# Designing a minibinder for Falsibacillus DinB

Target, the putative damage-inducible protein DinB from Falsibacillus: MNKEELERIRQKLLDSFITLNKGDINTKPGHEKWSISQVVLHVAGAETRFMHAAFQGLKENKKTNPADVDLSVFDDPSKKLKAPIEPPEEWKGKDELVEVLKNSREMTFEFLDKYKESDLSGISLNHHRFGEMPIWQIFELVGKHENRHIHQVEDIKKQLGL

Starting minibinder: SKLKEKIEKVIKEIDDTLENVSKEEFFKAYFDLYDQMEDVYYAVEGDDDGDDEDDEDDEDEEEVEELYEELQKKGQKFYAKFLRLKR

Predicted complex (target, then binder):
Amino acid sequence: MNKEELERIRQKLLDSFITLNKGDINTKPGHEKWSISQVVLHVAGAETRFMHAAFQGLKENKKTNPADVDLSVFDDPSKKLKAPIEPPEEWKGKDELVEVLKNSREMTFEFLDKYKESDLSGISLNHHRFGEMPIWQIFELVGKHENRHIHQVEDIKKQLGL
Amino acid sequence: SKLKEKIEKVIKEIDDTLENVSKEEFFKAYFDLYDQMEDVYYAVEGDDDGDDEDDEDDEDEEEVEELYEELQKKGQKFYAKFLRLKR
Repeated sequence: MNKEELERIRQKLLDSFITLNKGDINTKPGHEKWSISQVVLHVAGAETRFMHAAFQGLKENKKTNPADVDLSVFDDPSKKLKAPIEPPEEWKGKDELVEVLKNSREMTFEFLDKYKESDLSGISLNHHRFGEMPIWQIFELVGKHENRHIHQVEDIKKQLGL
Repeated sequence: SKLKEKIEKVIKEIDDTLENVSKEEFFKAYFDLYDQMEDVYYAVEGDDDGDDEDDEDDEDEEEVEELYEELQKKGQKFYAKFLRLKR
């Protein structure tokens, strides 16, 4: 997973909601379901947490030579992936959502601008769900997580007749 | 119970962090508090299996539920503040 691939996925996320009005991006498709706004805020918050784990792993510099973890759970829409904190429910305009996404992506690109995969060979991070994993694999996690939520946004649009 | 005390502690730490710390300290505190909230989340909601073990905590279940609702509301406010912070 590189900058170009991450930008392609981000563009798909932006395209999924950028033409919608404020009412549509903040309407929940069901009583206990997230709005598009909440999904986008969750994506931004999760990316920031993934990158914090990567920067912490970099700081600790533990060379444990971990095996790649299996991220295929994100490819299965029947699997429930729980969010420990519900995203904010306060209505957001699309410009604010774009700014929040930009802020989280700046952290990711700060890392990619400074380091190459070879710089991090065998260095690990500890992820709360997947356990010990290679630091560089965090970018695959960022991409797969965001792509899963793009599908969720498209499902919400379908449920709302958009 | 241990869970009730944990939730009360996390709520207090969120309140203190929202009111009393600099931007830099808030950014660092957020990740630690998120981990604590995640621990509470799994203790209350259970894991992916959906298997719940009942124990002696049943007698304070209503208090735990009320505190957990409060934690969720404060967590959303805390999360909203974090998302607006620029590094």

Every structure and binding outcome here is computed by a model, with nothing measured experimentally.

## The target loop from Lys82 to Glu89

Round 1. What does E38H/Y41W do to the starting design? In binder helix 2, Glu38 touches the target's Pro84 and hydrogen-bonds to its His128, while Tyr41 lies against its Lys82 and Pro84.

Prediction: Computed binding is about unchanged, so the starting design stays. The new side chains keep the same partners, minus the hydrogen bond, which suggests that covering this surface is enough.

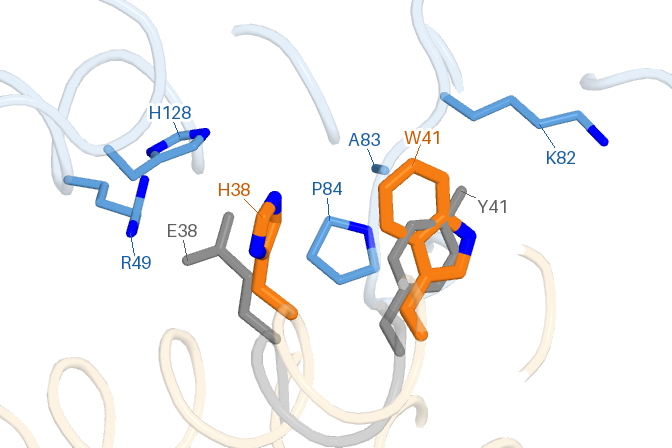
E38H/Y41W near the target's Lys82, Pro84 and His128, with old side chains gray, new ones orange and target residues blue. Each close-up shows one of several predicted models, with close polar atoms joined by dashes; the text goes by what most predictions agree on, which may be fewer bonds.

Round 2. How does Q72R/Q76R compare? In binder helix 3, Gln72 hydrogen-bonds to the backbone of the target's Pro84. Gln76 touches the target's Glu86 and hydrogen-bonds to its Glu89 and Pro87 backbone.

Prediction: The effect is positive, and this becomes the best design so far. Arg72 forms salt bridges with the target's Glu32 and Glu86, and Arg76 with its Glu86 and Glu89. Long, positive side chains probably suit this acidic patch.

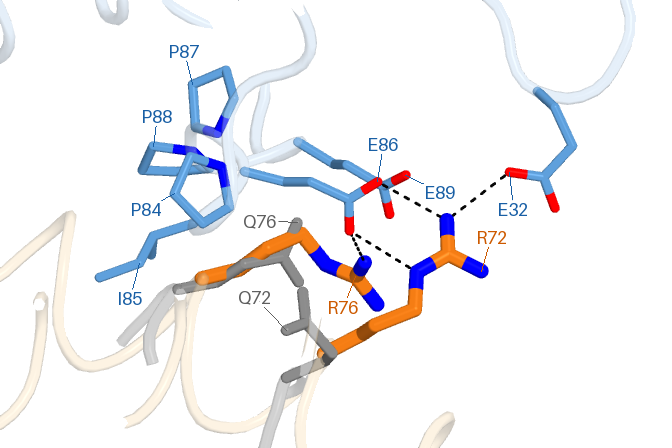
Q72R/Q76R beside the target's Glu32, Glu86 and Glu89.

Round 3. What follows from R76I/K86G? The binder's Arg76 pairs with the target's Glu86 and Glu89, while its Lys86, late in helix 3, has no consistent partner.

Prediction: The variant scores below the best design so far. Ile76 touches the target's Glu86 and Pro88 but cannot form salt bridges, and Gly86 just grazes its Asn103. Lost charge pairing is a likely cause, though glycine may also loosen the helix.

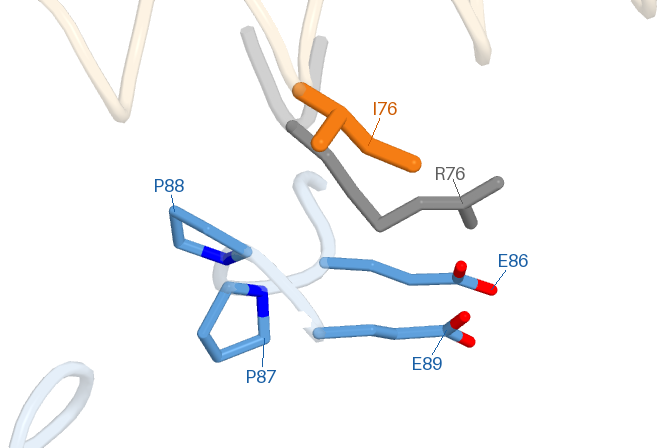
R76I with the target loop from Glu86 to Glu89.

## Binder helix 3 and the face of helix 2

Round 4. What about Y79V/A80I? The binder's Tyr79 hydrogen-bonds to the backbone of the target's Leu41 and His42 and rests against its Gly45 and Ile85 through Pro88. Beside it, Ala80 touches the target's Pro88.

Prediction: Computed binding goes down. Both new residues reach only the target's Pro88. Valine seems too short for the space between the target's helix and loop, and isoleucine adds no partner.

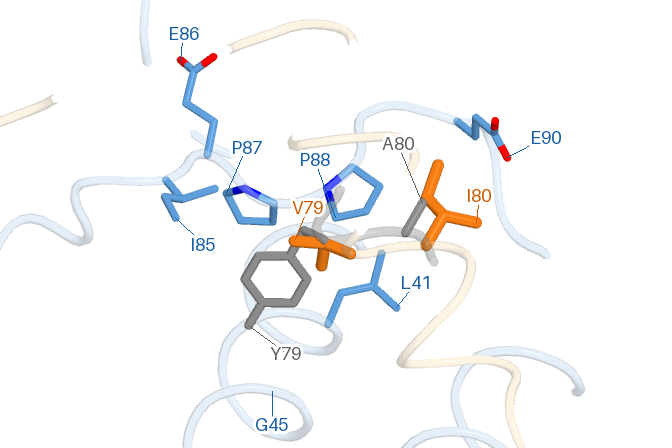
Y79V/A80I among the target's Leu41, Gly45 and Ile85 through Pro88.

Round 5. How does F31Y/R76Y fare? Phe31, in binder helix 2, lies against the target's Arg49 and His52, and Arg76 bridges its Glu86 and Glu89.

Prediction: This is a far poorer predicted binder. Tyr31 keeps the same partners, but Tyr76 touches only the target's Pro87, and the binder's Arg72 loses its link to the target's Glu32. The missing salt bridges are the likelier explanation.

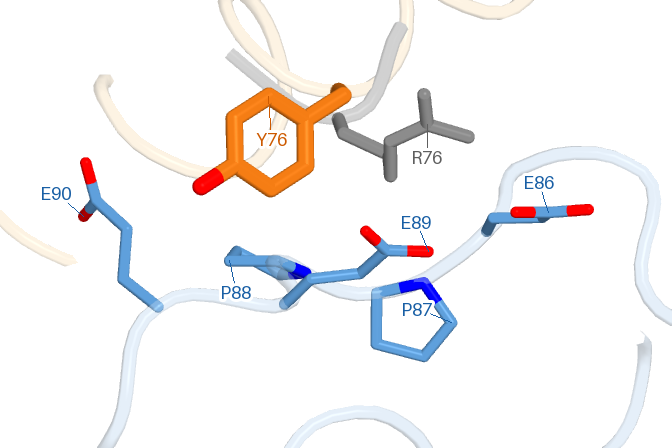
R76Y beside the target's Glu86, Pro87 and Glu89.

Round 6. What does Y41H/Y79T change? The binder's Tyr41 covers the target's Lys82 and Pro84, and Tyr79 spans from its Leu41 to its Pro88.

Prediction: The design is expected to bind more weakly. His41 retains only the target's Pro84, and Thr79 only its Pro88. As with valine, a short side chain at 79 probably leaves a gap, though His41 may share the blame.

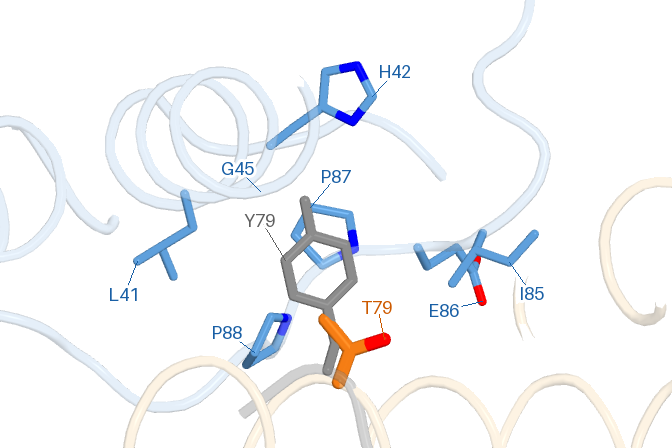
Y79T with the target's Leu41, His42 and Ile85 through Pro88.

Round 7. Where does Y34A/R87V lead? Tyr34, in binder helix 2, touches the target's Arg49, Pro84 and Ile85. The binder's last residue, Arg87, meets the target's Met107 and forms a salt bridge with its Glu110.

Prediction: The variant scores about level with the best design so far, which stays. Ala34 keeps only the target's Arg49, and Val87 brushes its Glu99 and Asn103. The lost contacts may be dispensable, or offset by new ones, such as the binder's Asp35 with the target's His128.

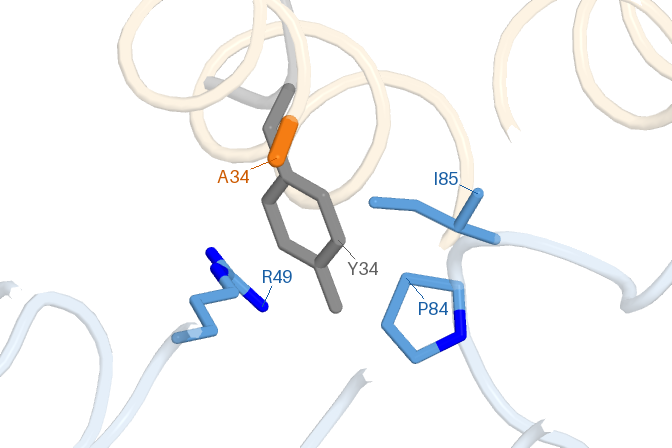
Y34A facing the target's Arg49, Pro84 and Ile85.

Round 8. What is the effect of L83A/R87Y? Leu83, in binder helix 3, nestles among the target's Leu41, Ala44 and Pro88, while Arg87 reaches its Met107 and Glu110.

Prediction: Computed binding drops sharply. Ala83 makes only faint contact with the target's Val100, and Tyr87 keeps Met107 without the salt bridge. Since round 7 tolerates losing Arg87, the emptied hydrophobic site at 83 is the stronger suspect.

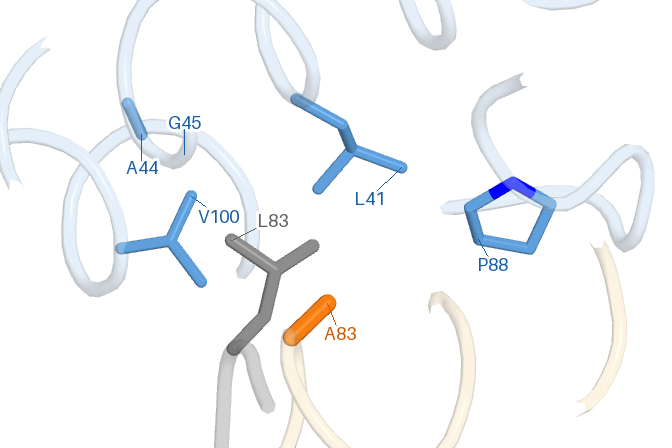
L83A near the target's Leu41, Ala44, Pro88 and Val100.

Round 9. How does Y34D/R76N compare? The binder's Tyr34 lies across the target's Arg49, Pro84 and Ile85, and Arg76 pairs with its Glu86 and Glu89.

Prediction: The effect is strongly negative. The model cannot place the binder reliably, so there are no contacts to interpret. Plausibly, asparagine cannot replace the charge pairs and aspartate is uncomfortable beside nonpolar target residues.

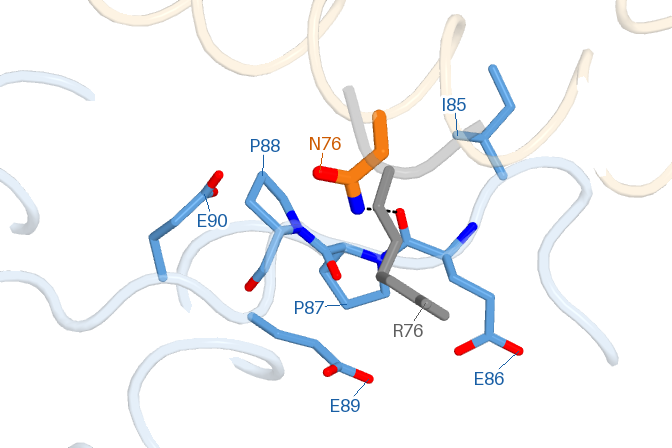
R76N with the target loop from Ile85 to Glu90.

Round 10. What happens with R72E/R76Q? Together, these binder arginines form salt bridges with the target's Glu32, Glu86 and Glu89.

Prediction: The variant scores far below the best design so far. Glu72 finds no lasting partner, while Gln76 touches the target's Glu86 and hydrogen-bonds to its Pro87 backbone. The salt bridges are gone, and the acidic patch probably repels the new glutamate.

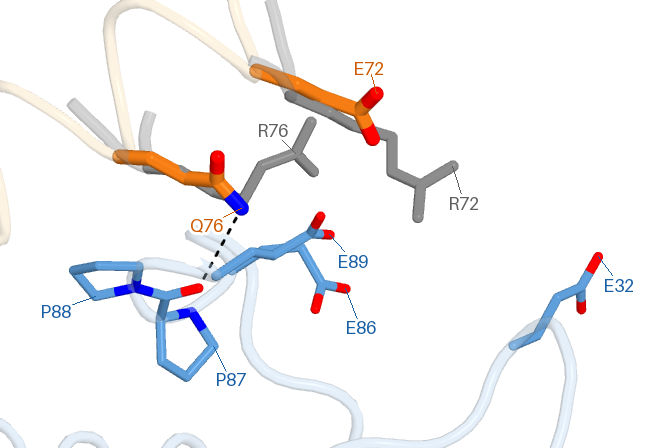
R72E/R76Q opposite the target's Glu32, Glu86 and Glu89.

Round 11. What does Y42D/Y79M do? Tyr42, in binder helix 2, has no regular contact. Tyr79 lies along the target's Ile85 through Pro88 and hydrogen-bonds to its Leu41 and His42 backbone.

Prediction: This is a better predicted binder and becomes the best design so far. Asp42 forms a salt bridge with the target's Lys82, and Met79 fits against its Ile85, Pro87 and Pro88. Either mutation could account for the gain. Methionine seems to supply the reach that valine and threonine lack, even without tyrosine's hydrogen bonds.

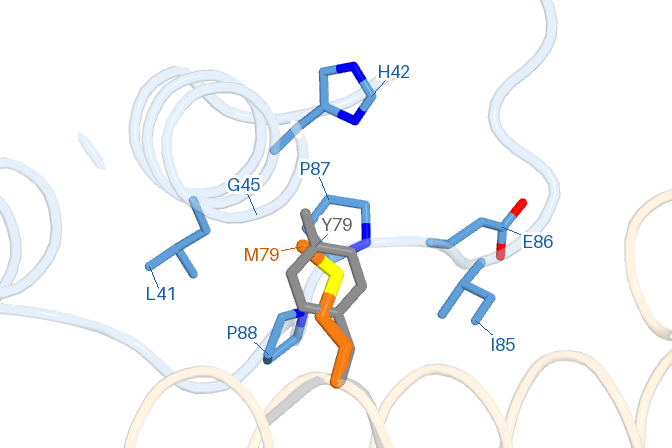
Y79M among the target's Leu41, Ile85, Pro87 and Pro88.

Round 12. How does Y41W/G75K fare? The binder's Tyr41 rests on the target's Lys82 and Pro84, and Gly75, in helix 3, lightly contacts its Ile85 and Glu86.

Prediction: Computed binding falls steeply, and no dependable bound arrangement emerges. Trp41 is tolerated in round 1, although in a different background, so suspicion falls on Lys75, which may crowd the target loop.

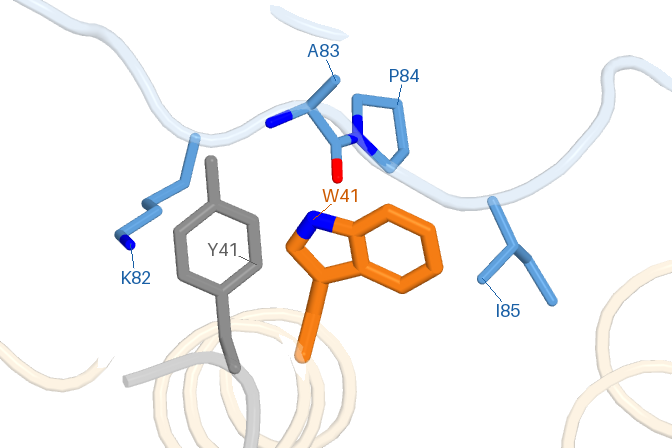
Y41W near the target's Lys82 through Ile85.

## The binder's tail and the rest of its contact face

Round 13. What comes of K86L/R87Q? In the best design so far, the binder's Lys86 touches the target's Asn103, and Arg87 its Met107.

Prediction: The variant is expected to bind more tightly and is carried forward. Leu86 settles against the target's Thr48, while Gln87 only skims its Val100 and Asn103. Added nonpolar contact at 86 may explain the gain, though neither mutation is tested alone.

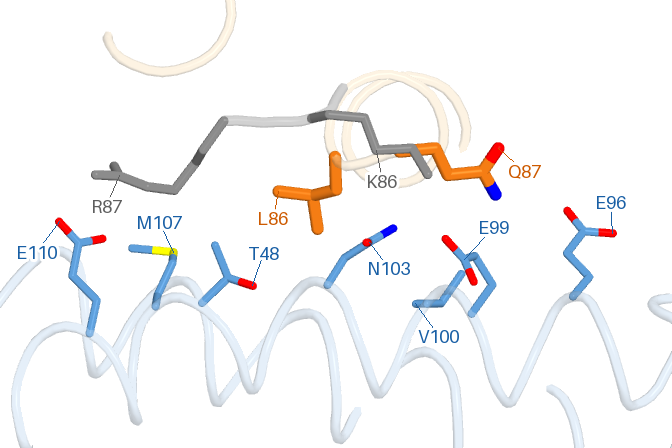
K86L/R87Q near the target's Thr48, Val100, Asn103 and Met107.

Round 14. What about M79N/L83I? The binder's Met79 contacts the target's Ile85, Pro87 and Pro88, and Leu83 its Leu41 and Pro88.

Prediction: The effect is negative. Ile83 keeps both partners, but Asn79, still touching the target's Ile85, trades the prolines for a hydrogen bond to its Glu86 backbone. That bond probably fails to repay the lost nonpolar contact.

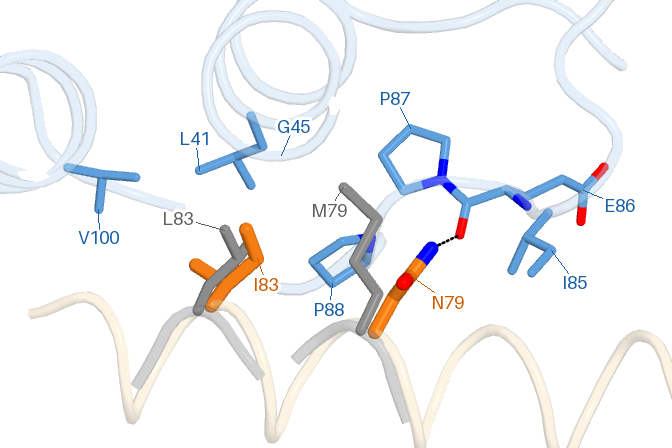
M79N/L83I beside the target's Leu41 and Ile85 through Pro88.

Round 15. What does D39E/E45T change? In binder helix 2, Asp39 hydrogen-bonds to the target's His128, and Glu45 has no stable partner.

Prediction: Computed binding holds about steady, and the round 13 design stays. Neither new residue makes a lasting contact, but the binder's Glu38 now hydrogen-bonds to the target's His128 and pairs with its Lys82, perhaps compensating.

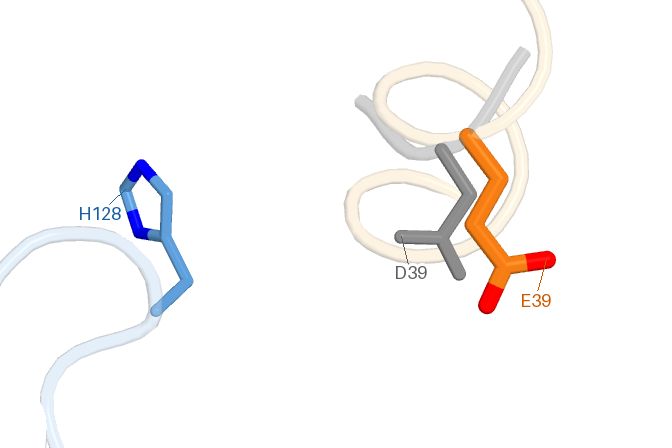
D39E near the target's His128.

Round 16. How does K28E/M79N compare? Lys28, in binder helix 2, makes no sustained contact, while Met79 lies against the target's Ile85, Pro87 and Pro88.

Prediction: The variant scores below the best design so far. Glu28 also lacks a partner. As in round 14, Asn79 loses the target's prolines and the binder's Arg76 loses its salt bridge to the target's Glu89, pointing to M79N as the shared cause.

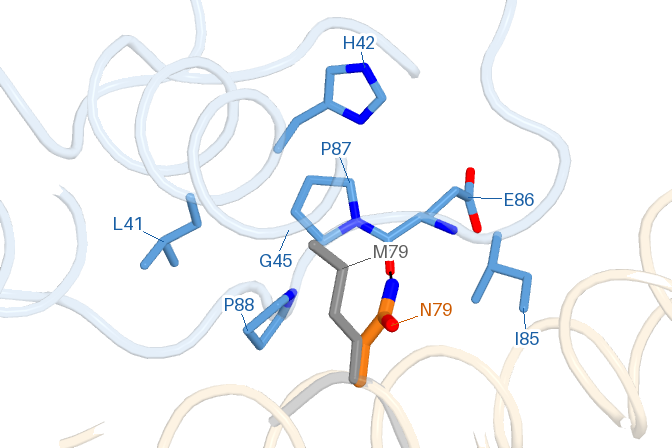
M79N with the target loop from Ile85 to Pro88.

## The whole interface

The best design overall comes from round 13. It carries Y42D/Q72R/Q76R/Y79M/K86L/R87Q, has a confidently modelled interface and is a far better predicted binder than the start.

Final minibinder: SKLKEKIEKVIKEIDDTLENVSKEEFFKAYFDLYDQMEDVYDAVEGDDDGDDEDDEDDEDEEEVEELYEELRKKGRKFMAKFLRLLQ

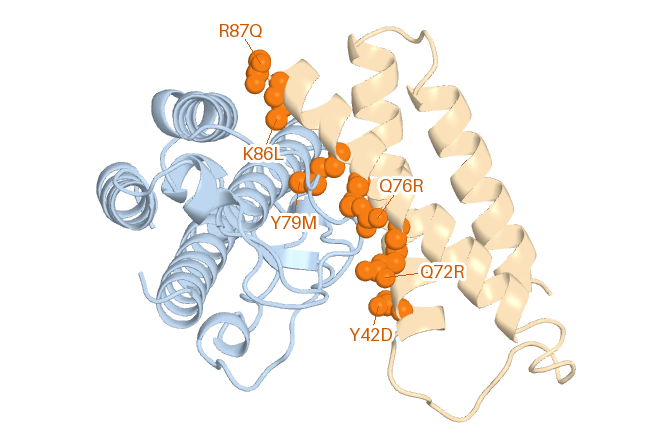
The final complex, with the target pale blue, the binder pale orange and side chains that differ from the start as orange spheres.

The predictions favor a binder that grips the target loop through both charge and nonpolar contact. Arginines at binder positions 72 and 76 meet the target's Glu32, Glu86 and Glu89. A long, hydrophobic side chain at 79 covers its Ile85, Pro87 and Pro88, and leucine at 83 fills the space by its Leu41 and Pro88. Leucine at 86 may help through the target's Thr48.

Binder helix 2 adds aromatic contacts, with Phe31 on the target's Arg49 and His52 and Tyr41 on its Lys82 and Pro84. Binder positions 38, 39 and 87 appear more forgiving. Asp42 arrives with a gain, but its salt bridge is not seen in the final complex.

The predictions argue against an uncharged residue at binder position 76, an acid at 72, short or small polar side chains at 79 and alanine at 83. More tentatively, they disfavor bulk at 75 and aspartate at 34. Because mutations are made in pairs, these single-position preferences remain inferences.